# Mutations in a nanobody directed at the roqA carrier domain

The starting design is a 115-residue nanobody (VHH) modelled against the carrier domain of the nonribosomal peptide synthase roqA from Penicillium rubens. All structures and binding effects described here come from computation rather than experiment.

Target sequence: KPTTEQERFVRASFATALSLNEEAIGMDDSFFALGGDSITAMRVLTLCRRRNMAISMQEFLSKNTVTLFCKHVILIQ

Starting design: EVQLVESGGGLVQAGESLRLSCAASGSIANAQQVGWYRQPPGKQREGVAAILIGGVLFYAESVKGRFAISKANAKNTVYLQMNSLRPEDTAVYYCKVVRDGTSYWGQGTQVTVSS

A model of the two together, with the target as the first chain:
């Protein structure tokens, strides 16, 4: 399902934060519908920032699928 | 320490409405998140509705337009208005509050929707 390295990494970050297998993370599944919350959302942002992908918490709350995250993330560095 | 007690669940017919309440033993005014999750029979617990940081509202796609979350800070209570209920809404519904970096869960209330 993921077609880019960014998408693969973001999906893996969702899985890590939620303690789910990557295969359970659909590209268009809402992070919060999968059981996420504001604490686990911060973990996703932290993991992705280590790969130079930045998005604000407010923007992630509205762009909360792997697909939407990747469309709106800012690559830094 | 926050204790959460859900009420308002029950058995209803499809198309009817229910209102769930979640009474918190402490302040929810500064909570990072208040919300409702549900666990359908034999399935994983899933997020239903939440009021997130900054007042951002989340609704699962399956409940948009039918469910409405609200809170009354003065009563330390979170509500879920559930309209146009369907058999697939059958689940144990859990209240969740995130405050000071800690998640608190209620014990759950059963909602059963018959056709």
């Amino acid at each position: 399902k993921p077609t880019t390295e960014q998408e693969r990494f973001v999906r893996a970050s969702f899985a890590t934060a939620l303690s789910l297998n990557e295969e359970a993370i659909g590209m268009d599944d809402s992070f919060f519908a999968l059981g996420g919350d504001s604490i686990t959302a911060m973990r996703v942002l932290t993991l992705c920032r280590r790969r130079n992908m930045a998005i604000s918490m407010q923007e992630f709350l509205s762009k909360n699928t792997v697909t939407l995250f990747c469309k709106h993330v800012i690559l830094i560095q | 320490e926050v204790q959460l007690v859900e009420s308002g669940g029950g058995l209803v017919q499809a198309g009817e409405s229910l209102r769930l309440s979640c009474a918190a033993s402490g302040s929810i005014a500064n909570a990072q998140q208040v919300g409702w999750y549900r666990q359908p029979p034999g399935k994983q617990r899933e997020g239903v509705a939440a009021i997130l940081i900054g007042g951002v509202l989340f609704y699962a796609e399956s409940v948009k337009g039918r469910f409405a979350i609200s809170k009354a800070n003065a009563k330390n209570t979170v509500y879920l208005q559930m309209n146009s209920l369907r058999p697939e809404d059958t689940a144990v519904y859990y209240c969740k509050v995130v405050r000071d970096g800690t998640s608190y869960w209620g014990q759950g209330t059963q909602v059963t929707v018959s056709s």

Residues are numbered sequentially along each chain, not by an antibody scheme. The binder surrounds target loop residue D37: Q33 lies against it, K96 forms a salt bridge, and S103 donates a hydrogen bond. Framework residues Y37 and G47 hydrogen-bond to the backbone of target G36 and A33, respectively. On the target's helices, binder L52 and F58 cover a patch formed by F32, A33 and L61, while V98 meets I39.

Each design is made from the best one so far, called the baseline, and compared with it.

## Design 1: F58L+V98Y

Binder F58, in CDR2, rests on target F32 and A33, and V98, in CDR3, on target I39. F58L+V98Y is expected to lower affinity, and neither mutation is kept. No reliable pose emerges. Losing a ring at 58 or adding bulk at 98 could be responsible, but the pair does not separate them.

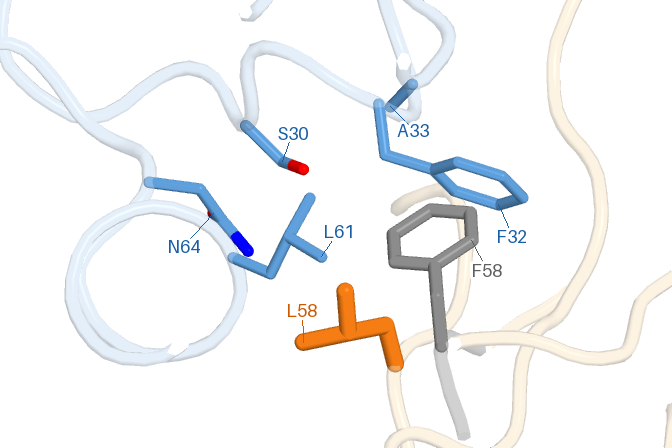
F58L near target S30, F32, A33, L61 and N64, with the old side chain gray, the new one orange and target residues blue. Each close-up shows one of several predicted models, with close polar atoms joined by dashes; the discussion ignores those that don't recur across predictions.

## Design 2: I53N

I53N puts an amide in place of a CDR2 isoleucine that grazes target S38 and L61. Predicted binding falls relative to the baseline, so I53 stays. The variant cannot be placed with confidence, and such light original contacts do not explain the loss.

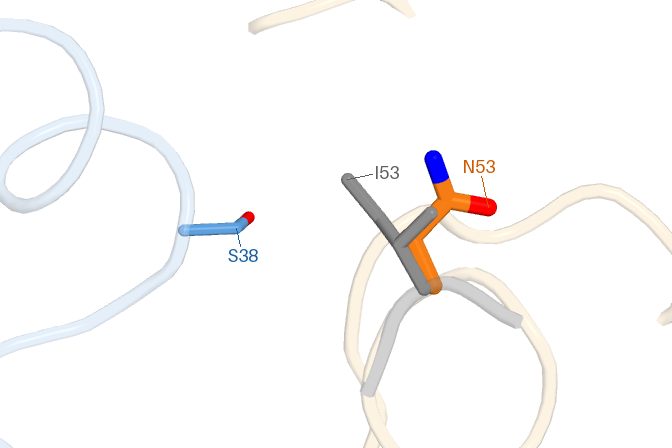
I53N overlaid on the earlier pose, beside target S38.

## Design 3: T102E

Binder T102, in CDR3, only brushes target I39. The binder bearing T102E is predicted to outperform the baseline and replaces it. Glutamate makes the same marginal contact and shows no salt bridge, leaving the gain unexplained.

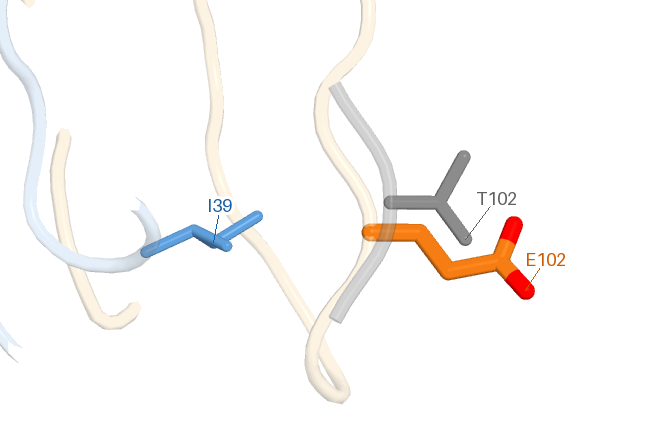
T102E beside target I39.

## Design 4: Q33N

In the baseline, Q33 of CDR1 lies against target D37 and hydrogen-bonds to both the backbone and side chain of target S38. Q33N makes the nanobody a far poorer predicted binder and is discarded. Its pose is uncertain. Asparagine retains the amide, but probably cannot present it in the geometry that S38 requires.

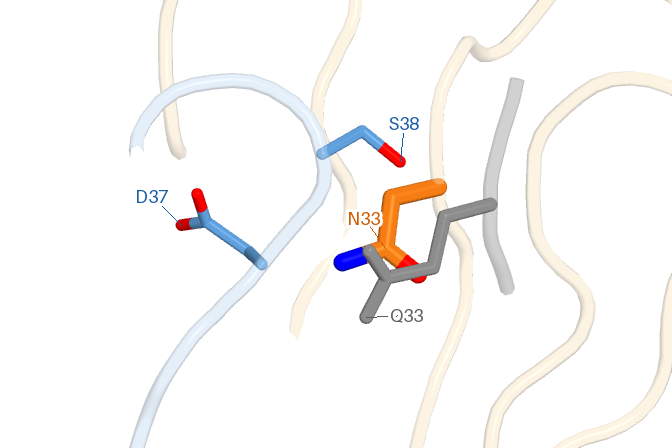
Q33N with target D37 and S38.

## Design 5: V98W

V98W places a large indole where the binder's valine meets target I39. The prediction is sharply reduced binding, and valine is retained. No dependable complex is obtained, but a likely cause is that the space beside I39 is too tight for tryptophan.

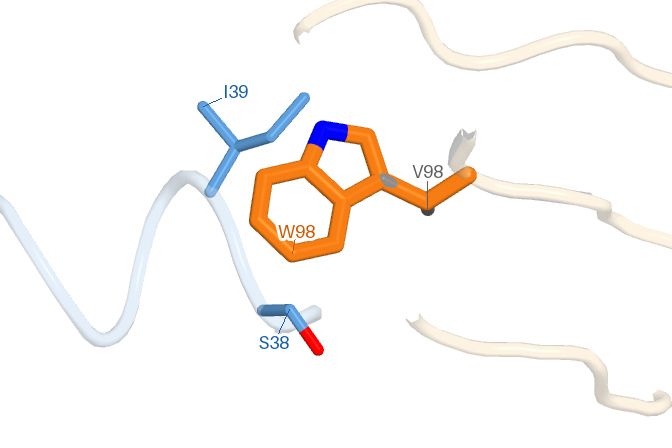
V98W superimposed on the earlier pose, with target S38 and I39.

## Design 6: G101W

Binder G101, in CDR3, has no side chain and scarcely reaches target I39. For modelled binding, G101W is beneficial, and it joins the baseline. The tryptophan lies against target S38 and M42. Its broad ring probably buries helical surface that glycine leaves exposed, and methionine is a favorable partner for aromatic rings.

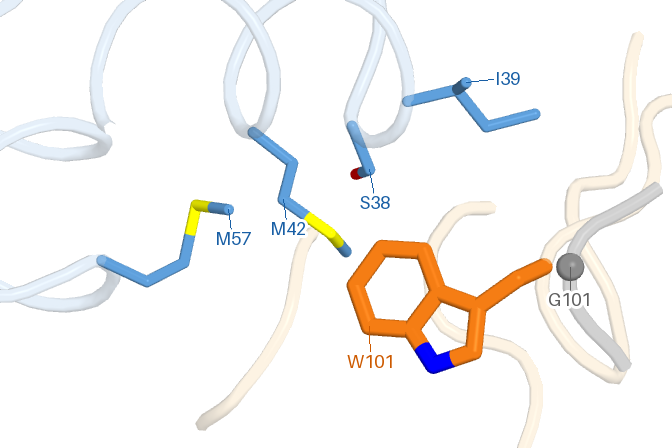
G101W with target S38, I39, M42 and M57.

## Design 7: W101F

W101F shrinks the binder ring that contacts target S38 and M42. It is expected to weaken affinity, so W101 remains. Phenylalanine keeps the M42 contact but loses S38, and the backbone of binder Q32 also loses a hydrogen bond to S38. The larger indole appears to span both target residues and may help seat CDR1.

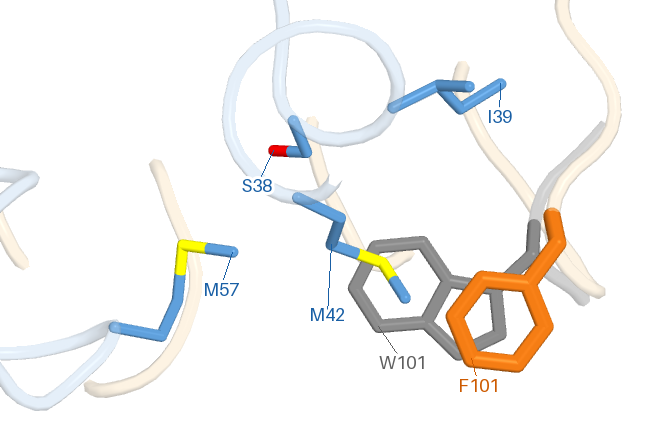
W101F with target S38, I39, M42 and M57.

## Design 8: E102V

E102V removes the charge from a CDR3 residue at the fringe of target I39. Computed binding is about level with the baseline, which keeps E102. Valine touches I39 just as lightly, suggesting that the negative charge is not essential here.

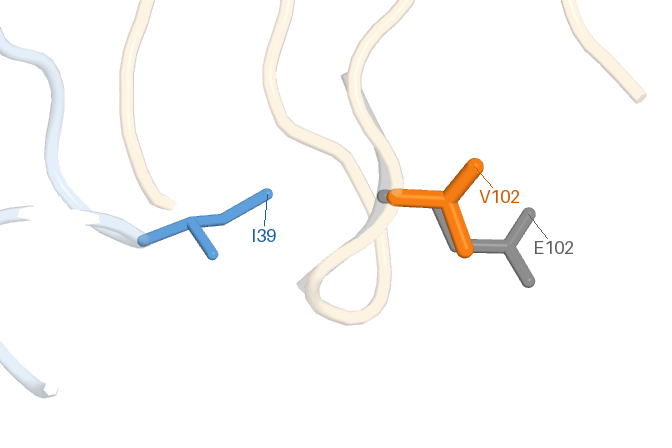
E102V beside target I39.

## Design 9: Q33L

Q33L substitutes a hydrocarbon side chain for the binder glutamine that contacts target D37 and hydrogen-bonds to S38. This binder is predicted to underperform the baseline by a wide margin and is dropped. It has no well-defined pose. Leucine's side chain cannot form hydrogen bonds, so it probably leaves the polar groups of S38 without a partner.

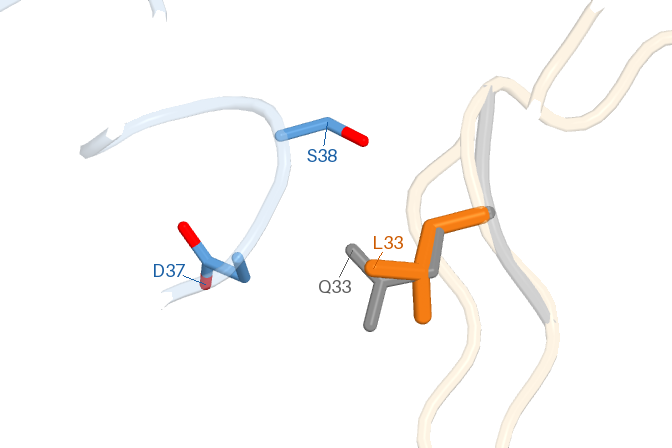
Q33L overlaid on the earlier pose, with target D37 and S38.

## Design 10: I53Y+V98F

Binder I53 now skims target M57, Q58 and L61, while V98 still sits on target I39. Relative to the baseline, I53Y+V98F gives a much poorer binder in the prediction, and neither mutation is adopted. Its placement is unreliable. Crowding at 98 would agree with the V98W result, although the tyrosine at 53 may also contribute.

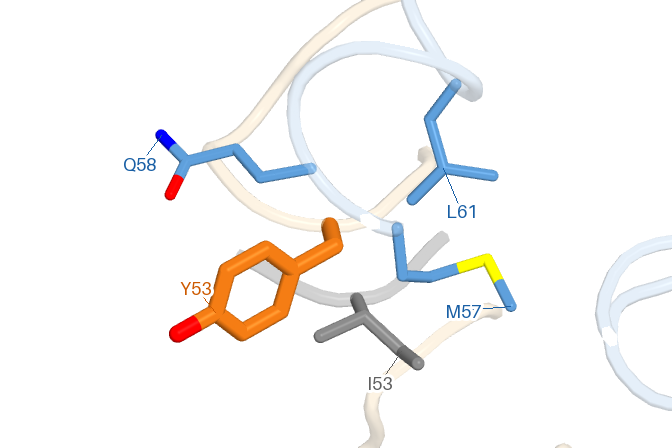
I53Y with target M57, Q58 and L61.

## Design 11: L52F

L52F introduces a ring in CDR2, where leucine contacts target F32 and L61. The predicted effect is enhanced binding, and the mutation is carried forward. F52 keeps both partners, and binder F58 gains a contact with target S30. Phenylalanine plausibly fills this hydrophobic patch more completely and offers target F32 an aromatic neighbor.

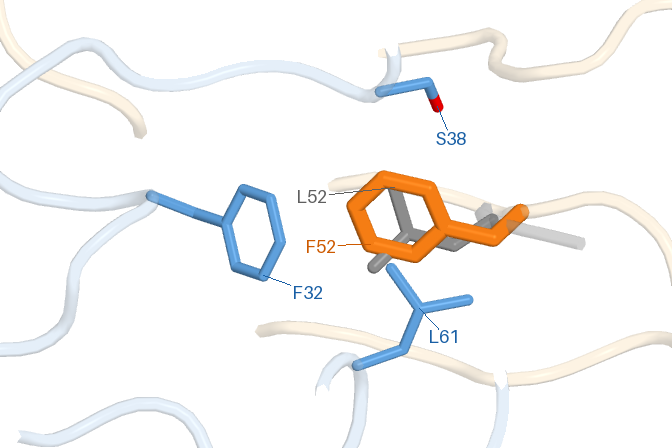
L52F with target F32, S38 and L61.

## Design 12: F52S

F52S exchanges the binder ring lying on target F32 and L61 for a small polar side chain. For computed binding it is strongly detrimental, and F52 stays. No convincing pose is found. Serine presumably leaves uncovered the nonpolar surface that leucine and phenylalanine both bury.

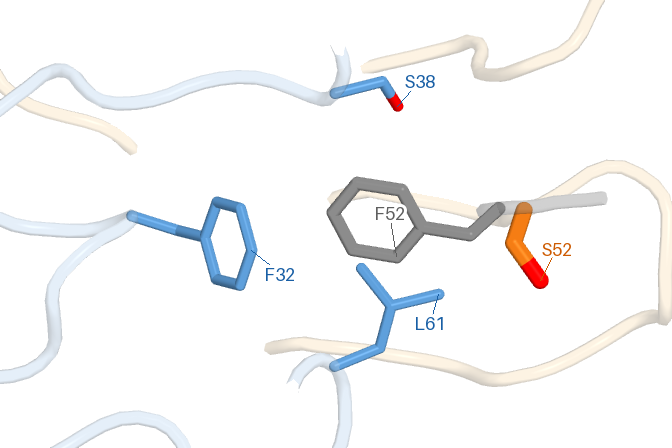
F52S superimposed on the earlier pose, with target F32, S38 and L61.

## Design 13: Q33T

Q33T puts a short, hydroxyl-bearing residue where the binder's glutamine engages target D37 and S38. It is expected to reduce affinity and is not kept. Threonine preserves the hydrogen bonds to S38 but no longer lies against D37, which binder V98 now contacts. Binder G47 loses a backbone hydrogen bond to target F32, and binder F58 loses target S30. Hydrogen bonding to S38 alone thus seems insufficient to replace glutamine.

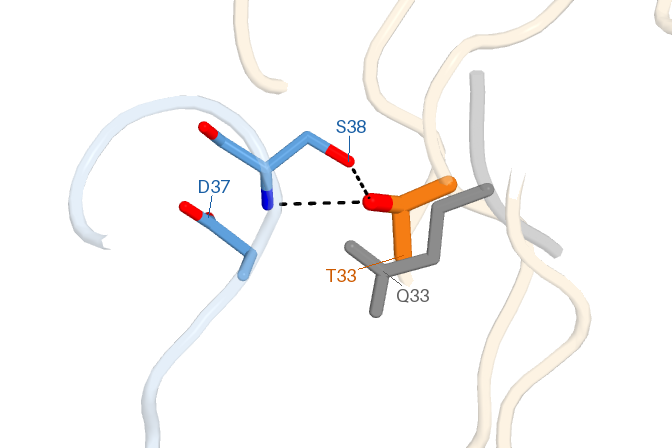
Q33T with target D37 and S38.

## Design 14: F58M

F58M replaces the CDR2 ring covering target S30, F32 and A33 with a flexible chain. Predicted binding drops far below the baseline, which is unchanged.

Methionine keeps F32 but trades its other partners for target L61 and N64. Binder Y37 and A50 gain contact with F32, binder F52 leaves F32 and meets target S38, and binder G47 loses its backbone hydrogen bond to A33. This rearrangement suggests that a ring at 58 holds the surrounding interface in register.

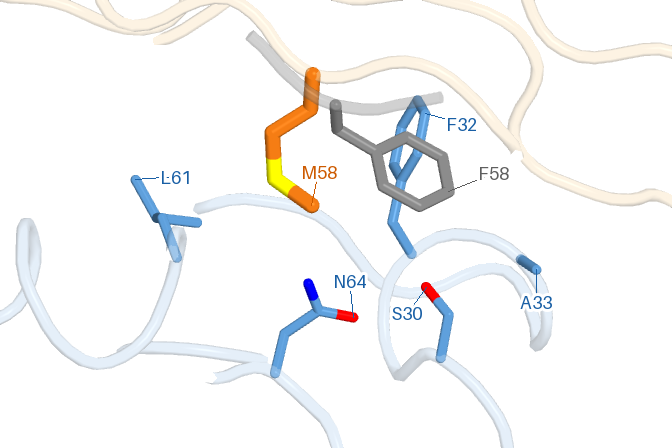
F58M with target S30, F32, A33, L61 and N64.

## Design 15: F58W

F58W enlarges the same binder ring over target S30, F32 and A33. The variant is predicted to perform much like the baseline, so F58 is retained. Tryptophan contacts the same residues, consistent with a site that favors a flat aromatic face but gains nothing from extra area.

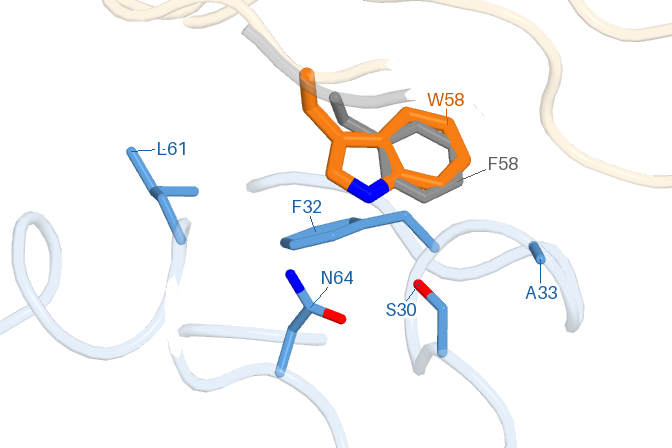
F58W with target S30, F32, A33, L61 and N64.

## Design 16: E102M

Binder E102 remains in glancing contact with target I39. E102M yields a roughly equivalent binder in the model and is not adopted. The long nonpolar chain engages I39 no more closely, probably because this position lies at the edge of the interface.

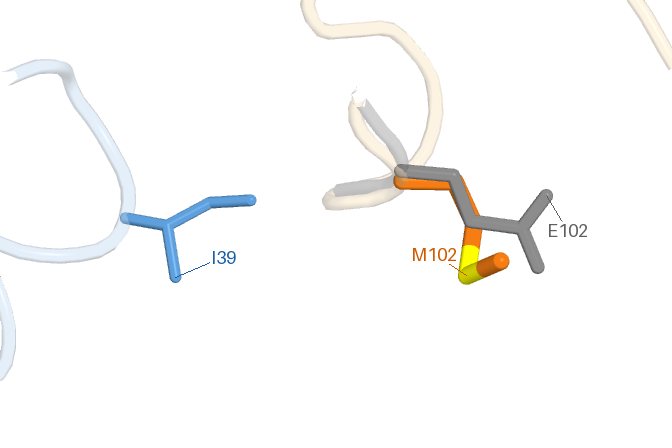
E102M beside target I39.

## Design 17: L57I+S103A

Binder L57, in CDR2, has no consistent target contact. S103, in CDR3, no longer shows its initial hydrogen bond and only grazes target D37 and I39. L57I+S103A is predicted to enhance binding, and both mutations enter the baseline. I57 likewise lacks a stable contact, and A103 merely brushes I39. The contacts do not explain the gain, and neither mutation can be credited alone.

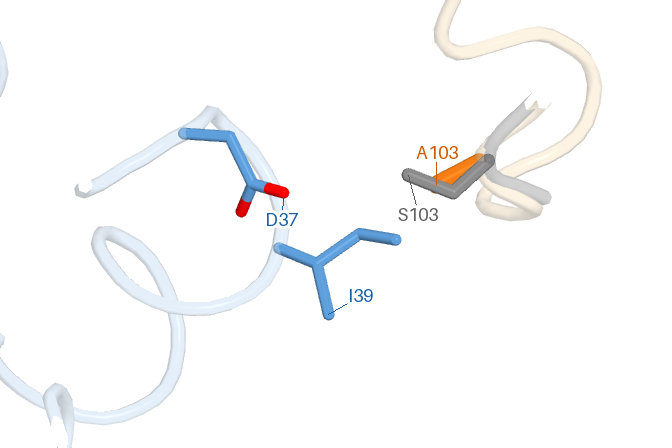
S103A with target D37 and I39.

## The combination L52F+L57I+G101W+T102E+S103A

Design 17, which carries all the retained mutations, is the best overall and is predicted to bind far better than the starting design.

Final sequence: EVQLVESGGGLVQAGESLRLSCAASGSIANAQQVGWYRQPPGKQREGVAAIFIGGVIFYAESVKGRFAISKANAKNTVYLQMNSLRPEDTAVYYCKVVRDWEAYWGQGTQVTVSS

Its interface is modelled with confidence. Binder W101 spans target S38, I39 and M42, and binder V56 joins F52 against target L61.

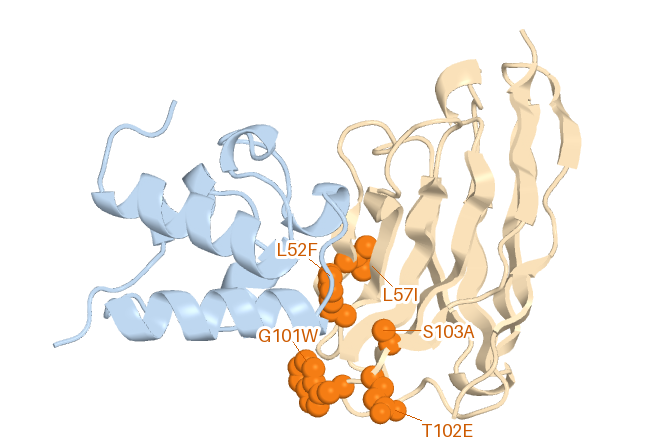
The whole final complex, with the target pale blue, the binder pale orange and side chains that differ from the start as orange spheres.

## What the target wants from a binder

The predictions favor aromatic cover for two nonpolar patches. Around target F32, A33 and L61, they prefer phenylalanine at binder position 52 and either phenylalanine or tryptophan at 58. Around target I39 and M42, they prefer tryptophan at 101 with a compact valine at 98. Peripheral position 102 accepts glutamate, valine or methionine about equally.

At target D37 and S38, the favored partner is binder Q33, which combines packing with hydrogen bonding. The binder's K96 salt bridge and the hydrogen bonds from Y37 and G47 to the target backbone appear in both the starting and final models, although no mutation tests them.

The predictions argue against replacing Q33, even with a similar polar residue, and against serine at 52, asparagine at 53, loss of the ring at 58 or a bulky aromatic at 98.